# Side-chain substitutions in a minibinder against a UPF0033 protein

The target is a UPF0033 domain-containing protein from Alcanivoracaceae.

Target sequence: MNEVIRMTKHQMSEHKVDLHVDASTLQCPLPLLKTRQALRQLRAGQLLEVIATDTGSANDIPAYLRQSCHALVRMGESKGCYYFVIRCGTQEP

Starting minibinder: SEEEVELELDERSRRLARRFGARFLLVRRRDGRYLRIRARERHRGVPKEYNVPIKSEEEARHIAKLFLDMLVEDAERQ

The predicted pose of the binder on its target:
């Protein structure tokens, strides 16, 4: 099991999200595309929050992040929504 | 029934679409307008198709560019 979501609620409240992407109701591949677009807009160290309801996104977004310079800080699921907190990595032009 | 029309793209996007074997179509259904993306995965042999609700042709072009950018990035990470 991935240990990413073991962060406490207290620790989560300490994270300031720099950009929020609401991809709820969007179908594959759009949640991933919007996530990648948002990350290109951010600087290294900034935090992106993504919300999605498409079940494919629960697999696609983490899979992309594992092959990227970005870090998945937190992932969770509640009431049919998947949420991701992503730290933007150093991106080479 | 549905009607399909090729999405008009700028020259860079058209070249990328040809390079990756991707097609972008505007589709009108009873419940609204969609961007249909047909992408070919040669190693698996079966085209993938996505249907994304859109509000305008401009939105469709934006999504198509995002999809093509993803394909370029994936190709560069080989």
């Amino acid at each position: 099991m991935n240990e990413v979501i073991r962060m406490t609620k207290h620790q989560m409240s300490e994270h300031k999200v720099d950009l929020h992407v609401d991809a709820s109701t969007l179908q594959c591949p759009l949640p991933l595309l919007k996530t990648r677009q948002a990350l290109r807009q951010l600087r290294a160290g900034q935090l992106l929050e993504v919300i999605a309801t498409d079940t494919g996104s629960a697999n696609d977004i983490p899979a992309y992040l594992r092959q990227s310079c970005h870090a998945l800080v937190r992932m969770g699921e509640s009431k049919g929504c998947y949420y991701f907190v992503i730290r933007c990595g150093t991106q080479e032009p | 029934s549905e009607e399909e029309v090729e999405l008009e793209l700028d020259e860079r996007s058209r070249r990328l679409a040809r390079r990756f074997g991707a097609r972008f179509l505007l589709v009108r259904r009873r419940d609204g307008r969609y961007l249909r993306i047909r992408a070919r995965e040669r190693h698996r042999g079966v085209p993938k198709e996505y249907n994304v609700p859109i509000k305008s042709e401009e939105e469709a072009r934006h999504i198509a560019k995002l999809f093509l950018d993803m394909l370029v990035e994936d190709a560069e990470r080989q």

All structures and binding effects described here come from computation, and none has been measured.

## Y50F/F67V/M70L

With Y50F/F67V/M70L, computed binding goes down. In the parent, here the starting design, Y50 on strand 4 lies against target C28 and P29. On the binder's helix 2, F67 covers target P29 and L33, and M70 meets target L33 and R36. The mutant has no reliable pose. Shorter, branched side chains may fit this largely nonpolar patch poorly, though no single substitution can be blamed.

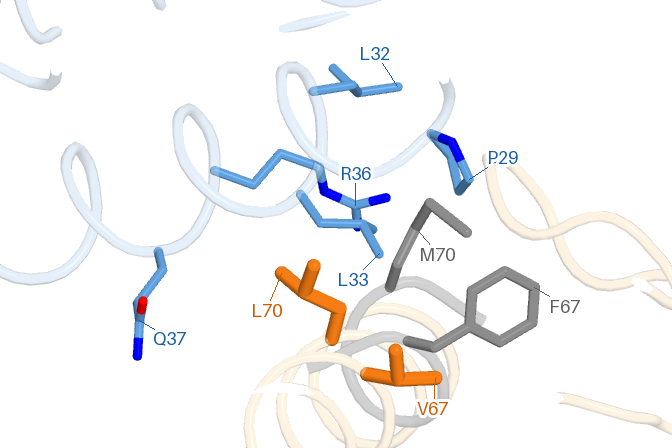
M70L and F67V near target P29, L33 and R36, with old side chains in gray, new ones in orange and target residues in blue. Here and below, any dashes link polar atoms that lie close in one sampled model; the text counts only contacts that most of the models share.

## F67Y

F67Y leaves computed binding about the same. The ring still rests on target L33 but no longer on P29. The site seems to tolerate a hydroxyl without profiting from it, and the parent keeps F67.

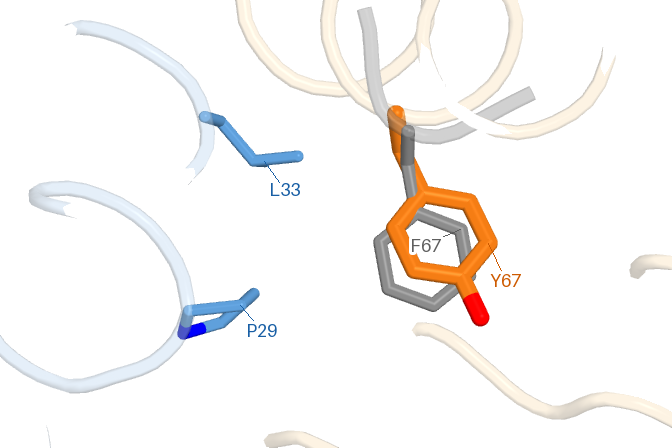
F67Y beside target P29 and L33.

## L66Q/E73I/R77Q

The L66Q/E73I/R77Q mutant is inferior by the score. Along the parent's helix 2, L66 packs against target L33 and Q37, E73 forms salt bridges with target R36 and R40, and R77 hydrogen-bonds to the backbone of target Q67. The mutant cannot be placed with confidence. It makes a hydrophobic contact polar and removes a paired charge, either of which could be costly.

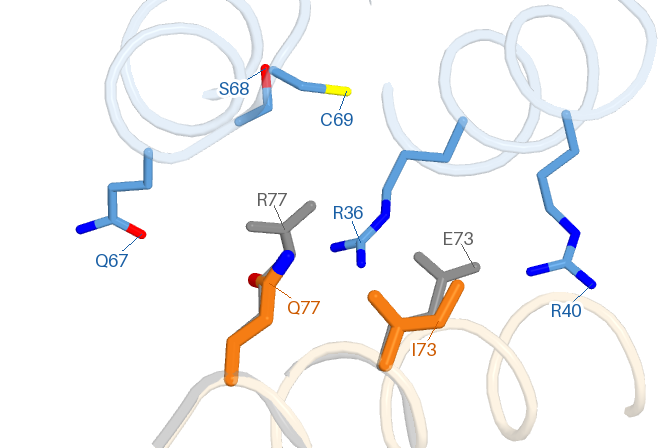
E73I and R77Q laid onto the parent's pose, near target R36, R40 and Q67.

## E73D

E73D is predicted to diminish binding, and the pose becomes uncertain. Aspartate keeps the negative charge but is one methylene shorter. The likely lesson is that the carboxylate needs glutamate's reach to pair well with target R36 and R40.

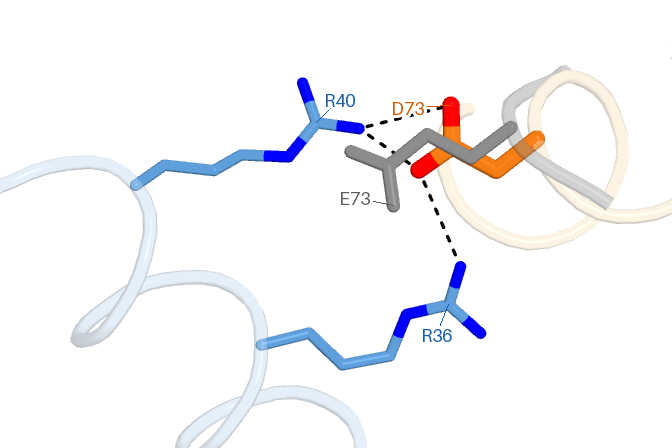
E73D with target R36 and R40.

## M70R/E73Q

Computed binding goes down sharply with M70R/E73Q, and no dependable pose emerges. Binder M70 had lain against target L33 and R36, with E73 countering the charge of target R36 and R40. Adding a cation while neutralizing the acid plausibly turns attraction into repulsion, although the two effects are not separated.

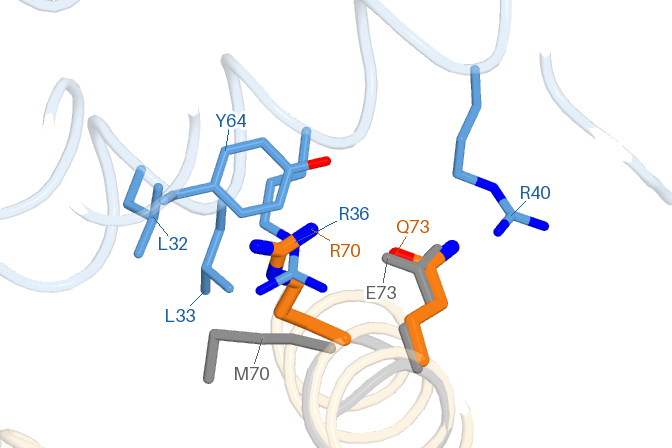
M70R and E73Q laid onto the parent's pose, near target L33, R36 and R40.

## Y50F/R77P

Y50F/R77P is about level with the parent by the score. Binder F50 keeps target P29 but gives up C28. Proline, which tends to disrupt helices, makes no lasting contact where R77 had bonded to the backbone of target Q67. The pose shifts, bringing binder V46 onto target P29 and taking binder F67 off target P29 and L33. Gains and losses may cancel, and neither substitution is kept.

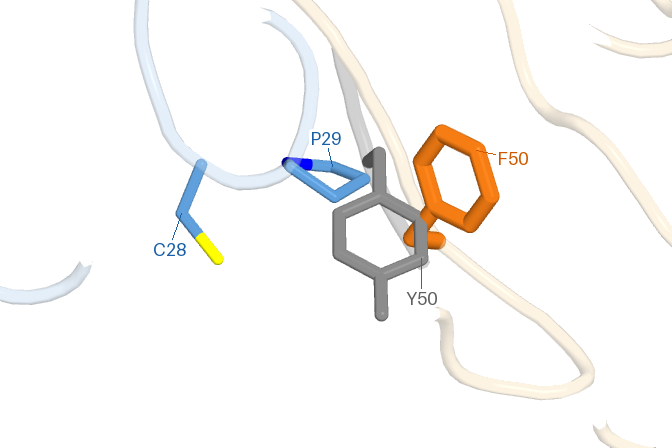
Y50F next to target C28 and P29.

## Y50R

Y50R is predicted to diminish binding. The tyrosine's packing against target C28 and P29 gives way to an ill-defined pose. Those residues offer no countercharge, so a long cationic side chain is probably a poor neighbor for them.

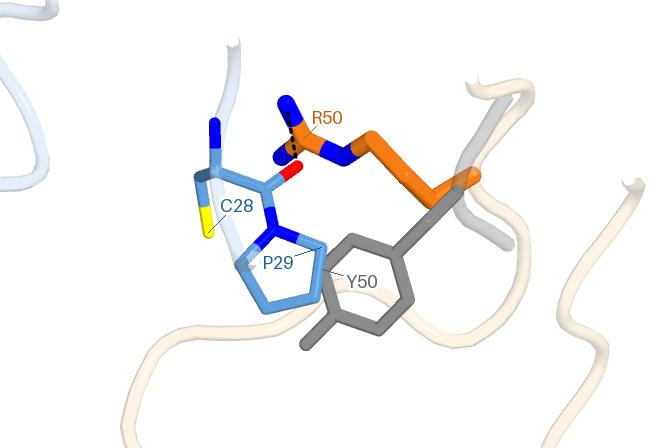
Y50R beside target C28 and P29.

## L66H

With L66H, computed binding goes down. The parent's leucine sits against target L33 and Q37, whereas the mutant finds no convincing placement. A flat, polar imidazole presumably matches target L33 less well than an aliphatic side chain does.

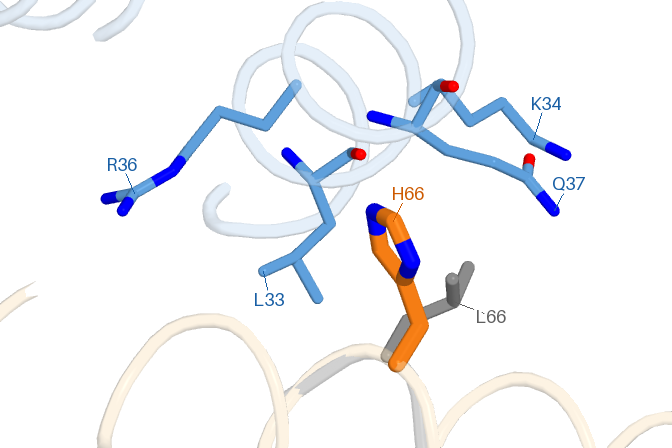
L66H laid onto the parent's pose, near target L33 and Q37.

## I63E

I63E is inferior by the score. Isoleucine at this helix 2 position packs against target L30, and with glutamate the pose is no longer trustworthy. A carboxylate pressed against a leucine would shed water and get little in return, which may explain the loss.

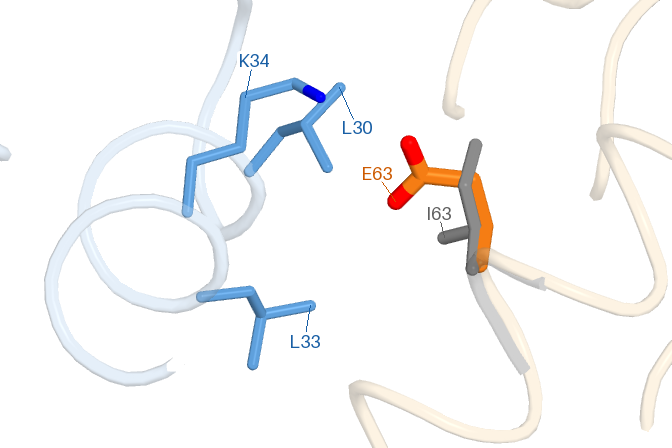
I63E laid onto the parent's pose, near target L30, L33 and K34.

## F67A/E73D

F67A/E73D is predicted to diminish binding, again without a settled pose. Alanine removes the ring that covered target P29 and L33, and aspartate shortens the acid facing target R36 and R40. Since E73D is unfavorable by itself, this mutant says little about F67A.

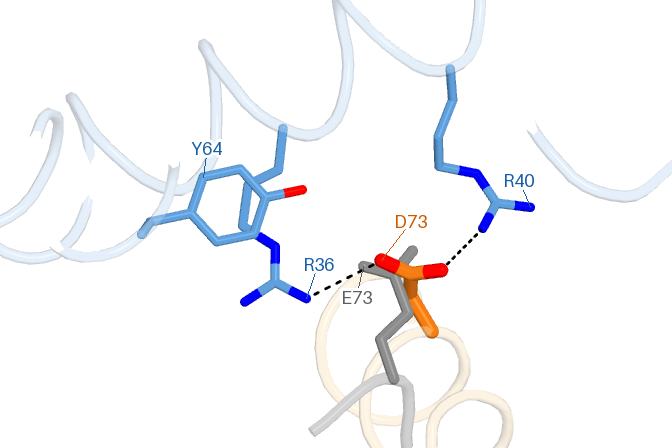
E73D near target R36, R40 and Y64.

## R44Y/Y50S

Computed binding goes up substantially with R44Y/Y50S. R44, in a binder loop, had no consistent partner. Y44 hydrogen-bonds to target R36 and packs against A63, Y64 and Q67 on a target helix. Binder S50 only grazes target C28 and P29, but binder V46 now contacts both, and binder I37 on strand 3 reaches P29.

The tyrosine may anchor the loop while the small serine lets its neighbors close in, so position 50 evidently need not be aromatic. The pair shares the credit, and this mutant becomes the parent.

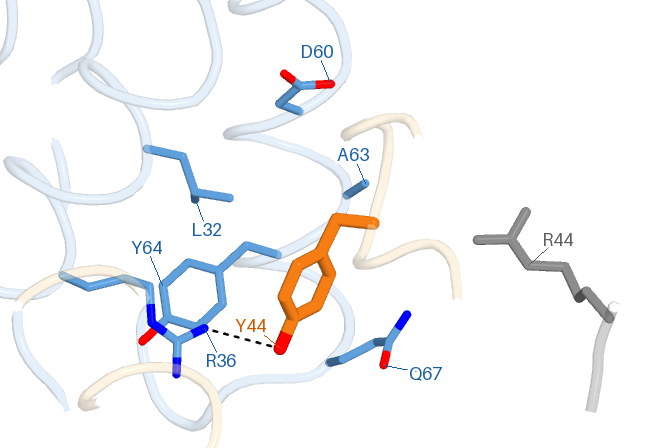
R44Y, with the old binder laid onto the new pose, among target R36, A63, Y64 and Q67.

## P47N/V52T/D74M

P47N/V52T/D74M is predicted to boost binding. In the binder's loop, P47 only brushed target C28. N47 hydrogen-bonds to the backbone of target G56 and engages target D60 through packing and through side-chain and backbone hydrogen bonds. Proline has no amide hydrogen to donate in this way. On strand 4, T52 meets target P29 where V52 met L30. On helix 2, M74 trades the aspartate's salt bridge with target R36 for packing against target Y64 and Q67.

The pose shifts as well. Binder M70 gains target L32 and Y64, and binder S50 settles on target C28, while binder Y44 leaves target A63 and Y64 and binder V46 leaves C28. All three substitutions pass into the new parent, their individual shares unresolved.

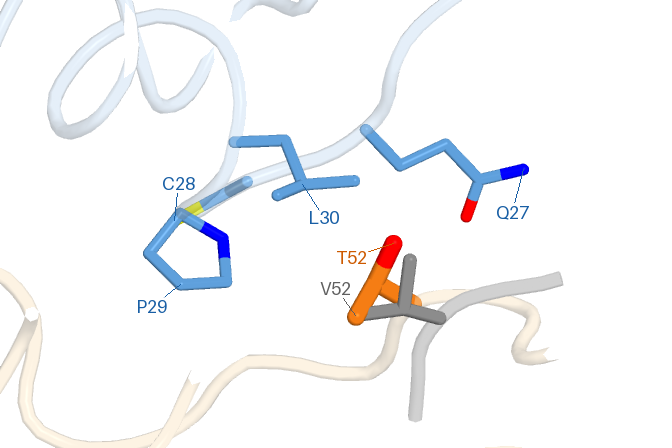
V52T beside target Q27, C28, P29 and L30.

## Y44L/L66Y

The Y44L/L66Y mutant is far inferior by the score and has no credible pose. In the parent, Y44 lies against target Q67 and L66 against target L33. Leucine may be too short for the former contact, or tyrosine too bulky for the latter, and the pair cannot tell us which.

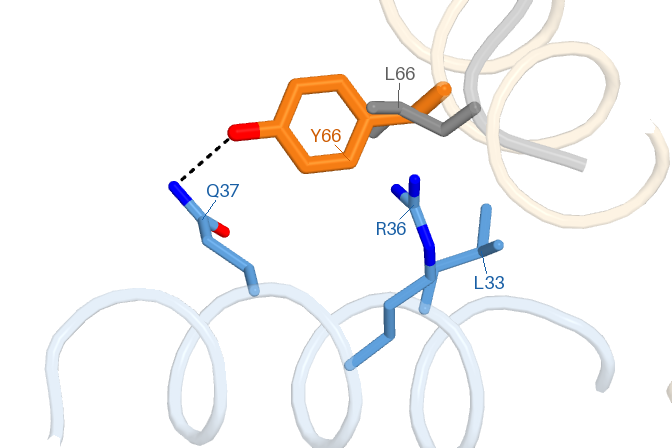
L66Y near target L33, R36 and Q37.

## F67R

With F67R, computed binding goes down steeply and the pose is left in doubt. A charged guanidinium replaces the ring that covered target P29 and L33. Given that tyrosine was tolerated earlier, this site appears to favor an uncharged aromatic side chain.

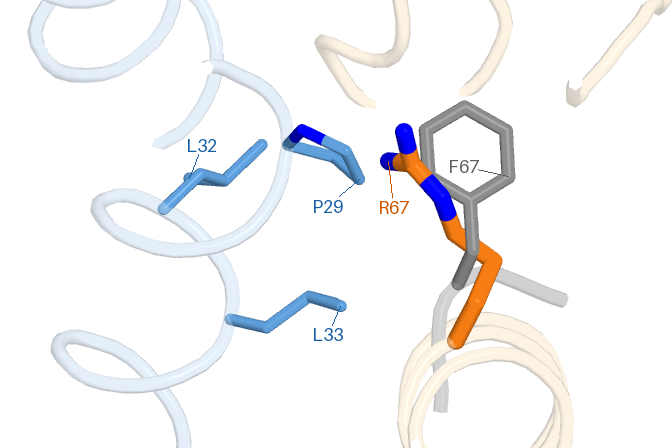
F67R near target P29, L32 and L33.

## N47S

N47S is predicted to diminish binding. Serine holds none of the asparagine's contacts with target G56 and D60. Elsewhere, binder T52 moves from target P29 to L30 and bonds to the backbone of target C28, while binder E73 stops packing on target Y64. This substitution tests N47 alone, and suggests that its longer amide supplies something a short hydroxyl cannot.

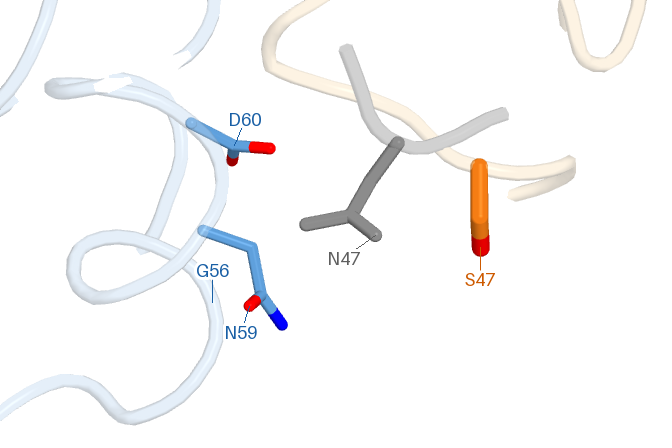
N47S with target G56, N59 and D60.

## R42K

R42K is inferior by the score. The arginine, in a binder loop, hydrogen-bonds to target N59, while lysine finds no stable partner. Binder T52 again swaps target P29 for L30 and the C28 backbone, and binder E73 and R77 lose their packing on target Y64 and Q67, respectively. The charge is unchanged, so the reach or geometry of the guanidinium probably matters.

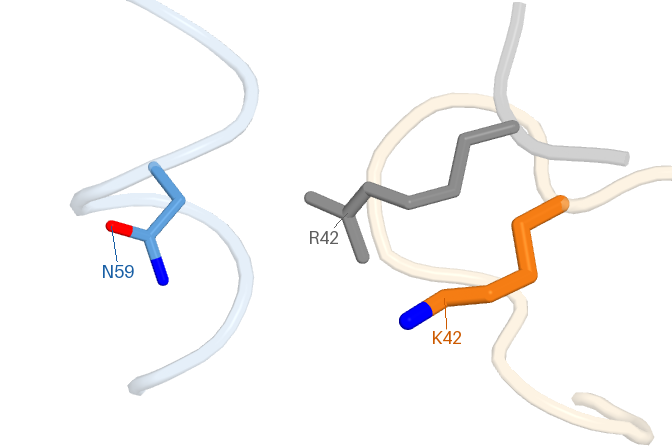
R42K near target N59.

## V46L

Computed binding goes up with V46L. In the parent's loop, valine only skims target N59, D60 and A63. Leucine, one carbon longer, packs against target D60, and binder T52 picks up target Q27. The extra reach likely closes a gap between the loop and the target helix. This mutant becomes the parent.

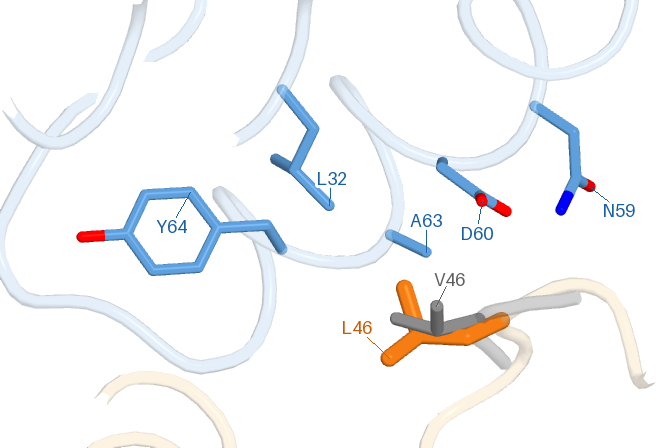
V46L among target N59, D60, A63 and Y64.

## L46H

L46H is predicted to diminish binding severely. Histidine fails to keep the contact with target D60, and the losses spread along the binder's loop. Y44 leaves target Q67, the G45 backbone loses its hydrogen bond to target N59, and N47 loses its bond to the backbone of target G56. Although a histidine can pair with an aspartate, this position seems to need an aliphatic side chain to seat the loop.

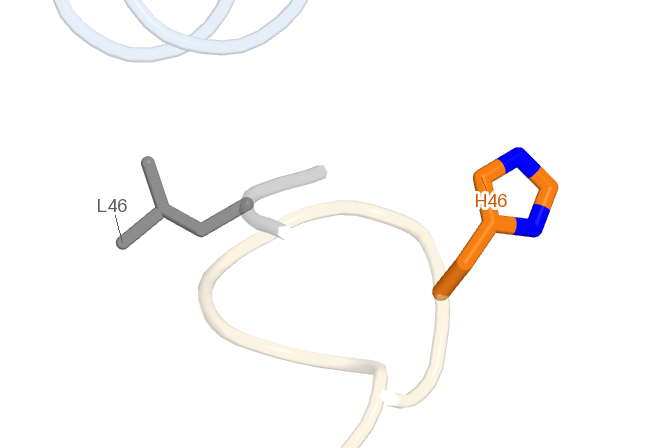
L46H, with the old binder laid onto the new pose and no target residue near enough to draw.

## E73R

With E73R, computed binding goes down sharply, and no secure pose is found. In the parent, E73 forms a salt bridge with target R36 and both hydrogen-bonds to and packs against target Y64. Reversing the charge presumably sets arginine against arginine. Together with E73D, this argues that both charge and length count here.

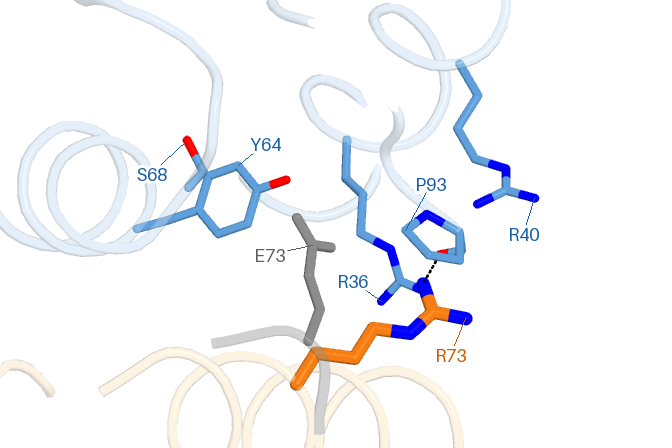
E73R near target R36, R40 and Y64.

## The resulting design and what the target favors

The best design overall is the V46L mutant, which carries R44Y/V46L/P47N/Y50S/V52T/D74M relative to the start. It is far superior to the starting design by the score, and its interface is predicted with confidence.

Final sequence: SEEEVELELDERSRRLARRFGARFLLVRRRDGRYLRIRARERHYGLNKESNTPIKSEEEARHIAKLFLDMLVEMAERQ

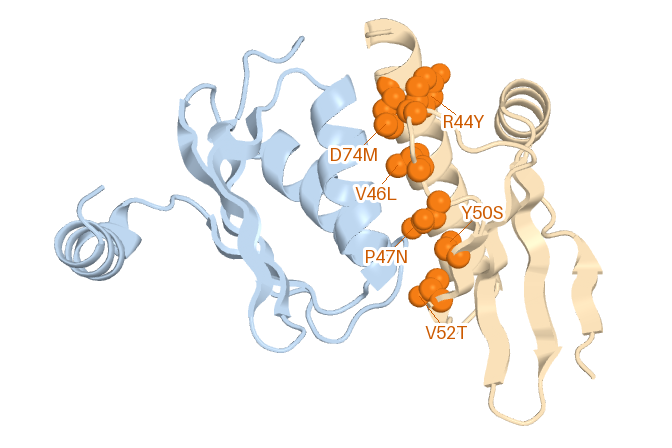
The whole final complex, with the target in pale blue, the binder in pale orange and the side chains that differ from the start as orange spheres.

The predictions favor a hydrophobic face on the binder's helix 2, set against target P29, L30, L32 and L33. That means aliphatic I63 and L66, an aromatic ring at binder position 67, and M70 reaching across to target R36 and Y64. Next to this face, target R36 calls for a full-length glutamate at binder position 73. Beyond it, binder M74 packs against target Y64 and Q67, and binder R77 lies along target Q67 to C69.

The target helix running from G56 to Q67 is best met by the binder's loop. Here the predictions favor leucine at 46 against target D60 and asparagine at 47 bonding to target G56 and D60, with binder Y44 on target Q67 and the binder's G45 backbone on target N59. Arginine is preferred to lysine at binder position 42. Target Q27 to P29 accepts modest, uncharged side chains, supplied by binder I37, S50, T52 and P53. Y44, S50, T52 and M74 arrived in combinations, so their separate value is less certain.

The models disfavor a charge facing the nonpolar patch, whether glutamate at binder position 63 or arginine at 50 or 67. They also disfavor histidine in place of binder L46 or L66, shorter side chains at N47 or E73, and a positive charge opposite target R36.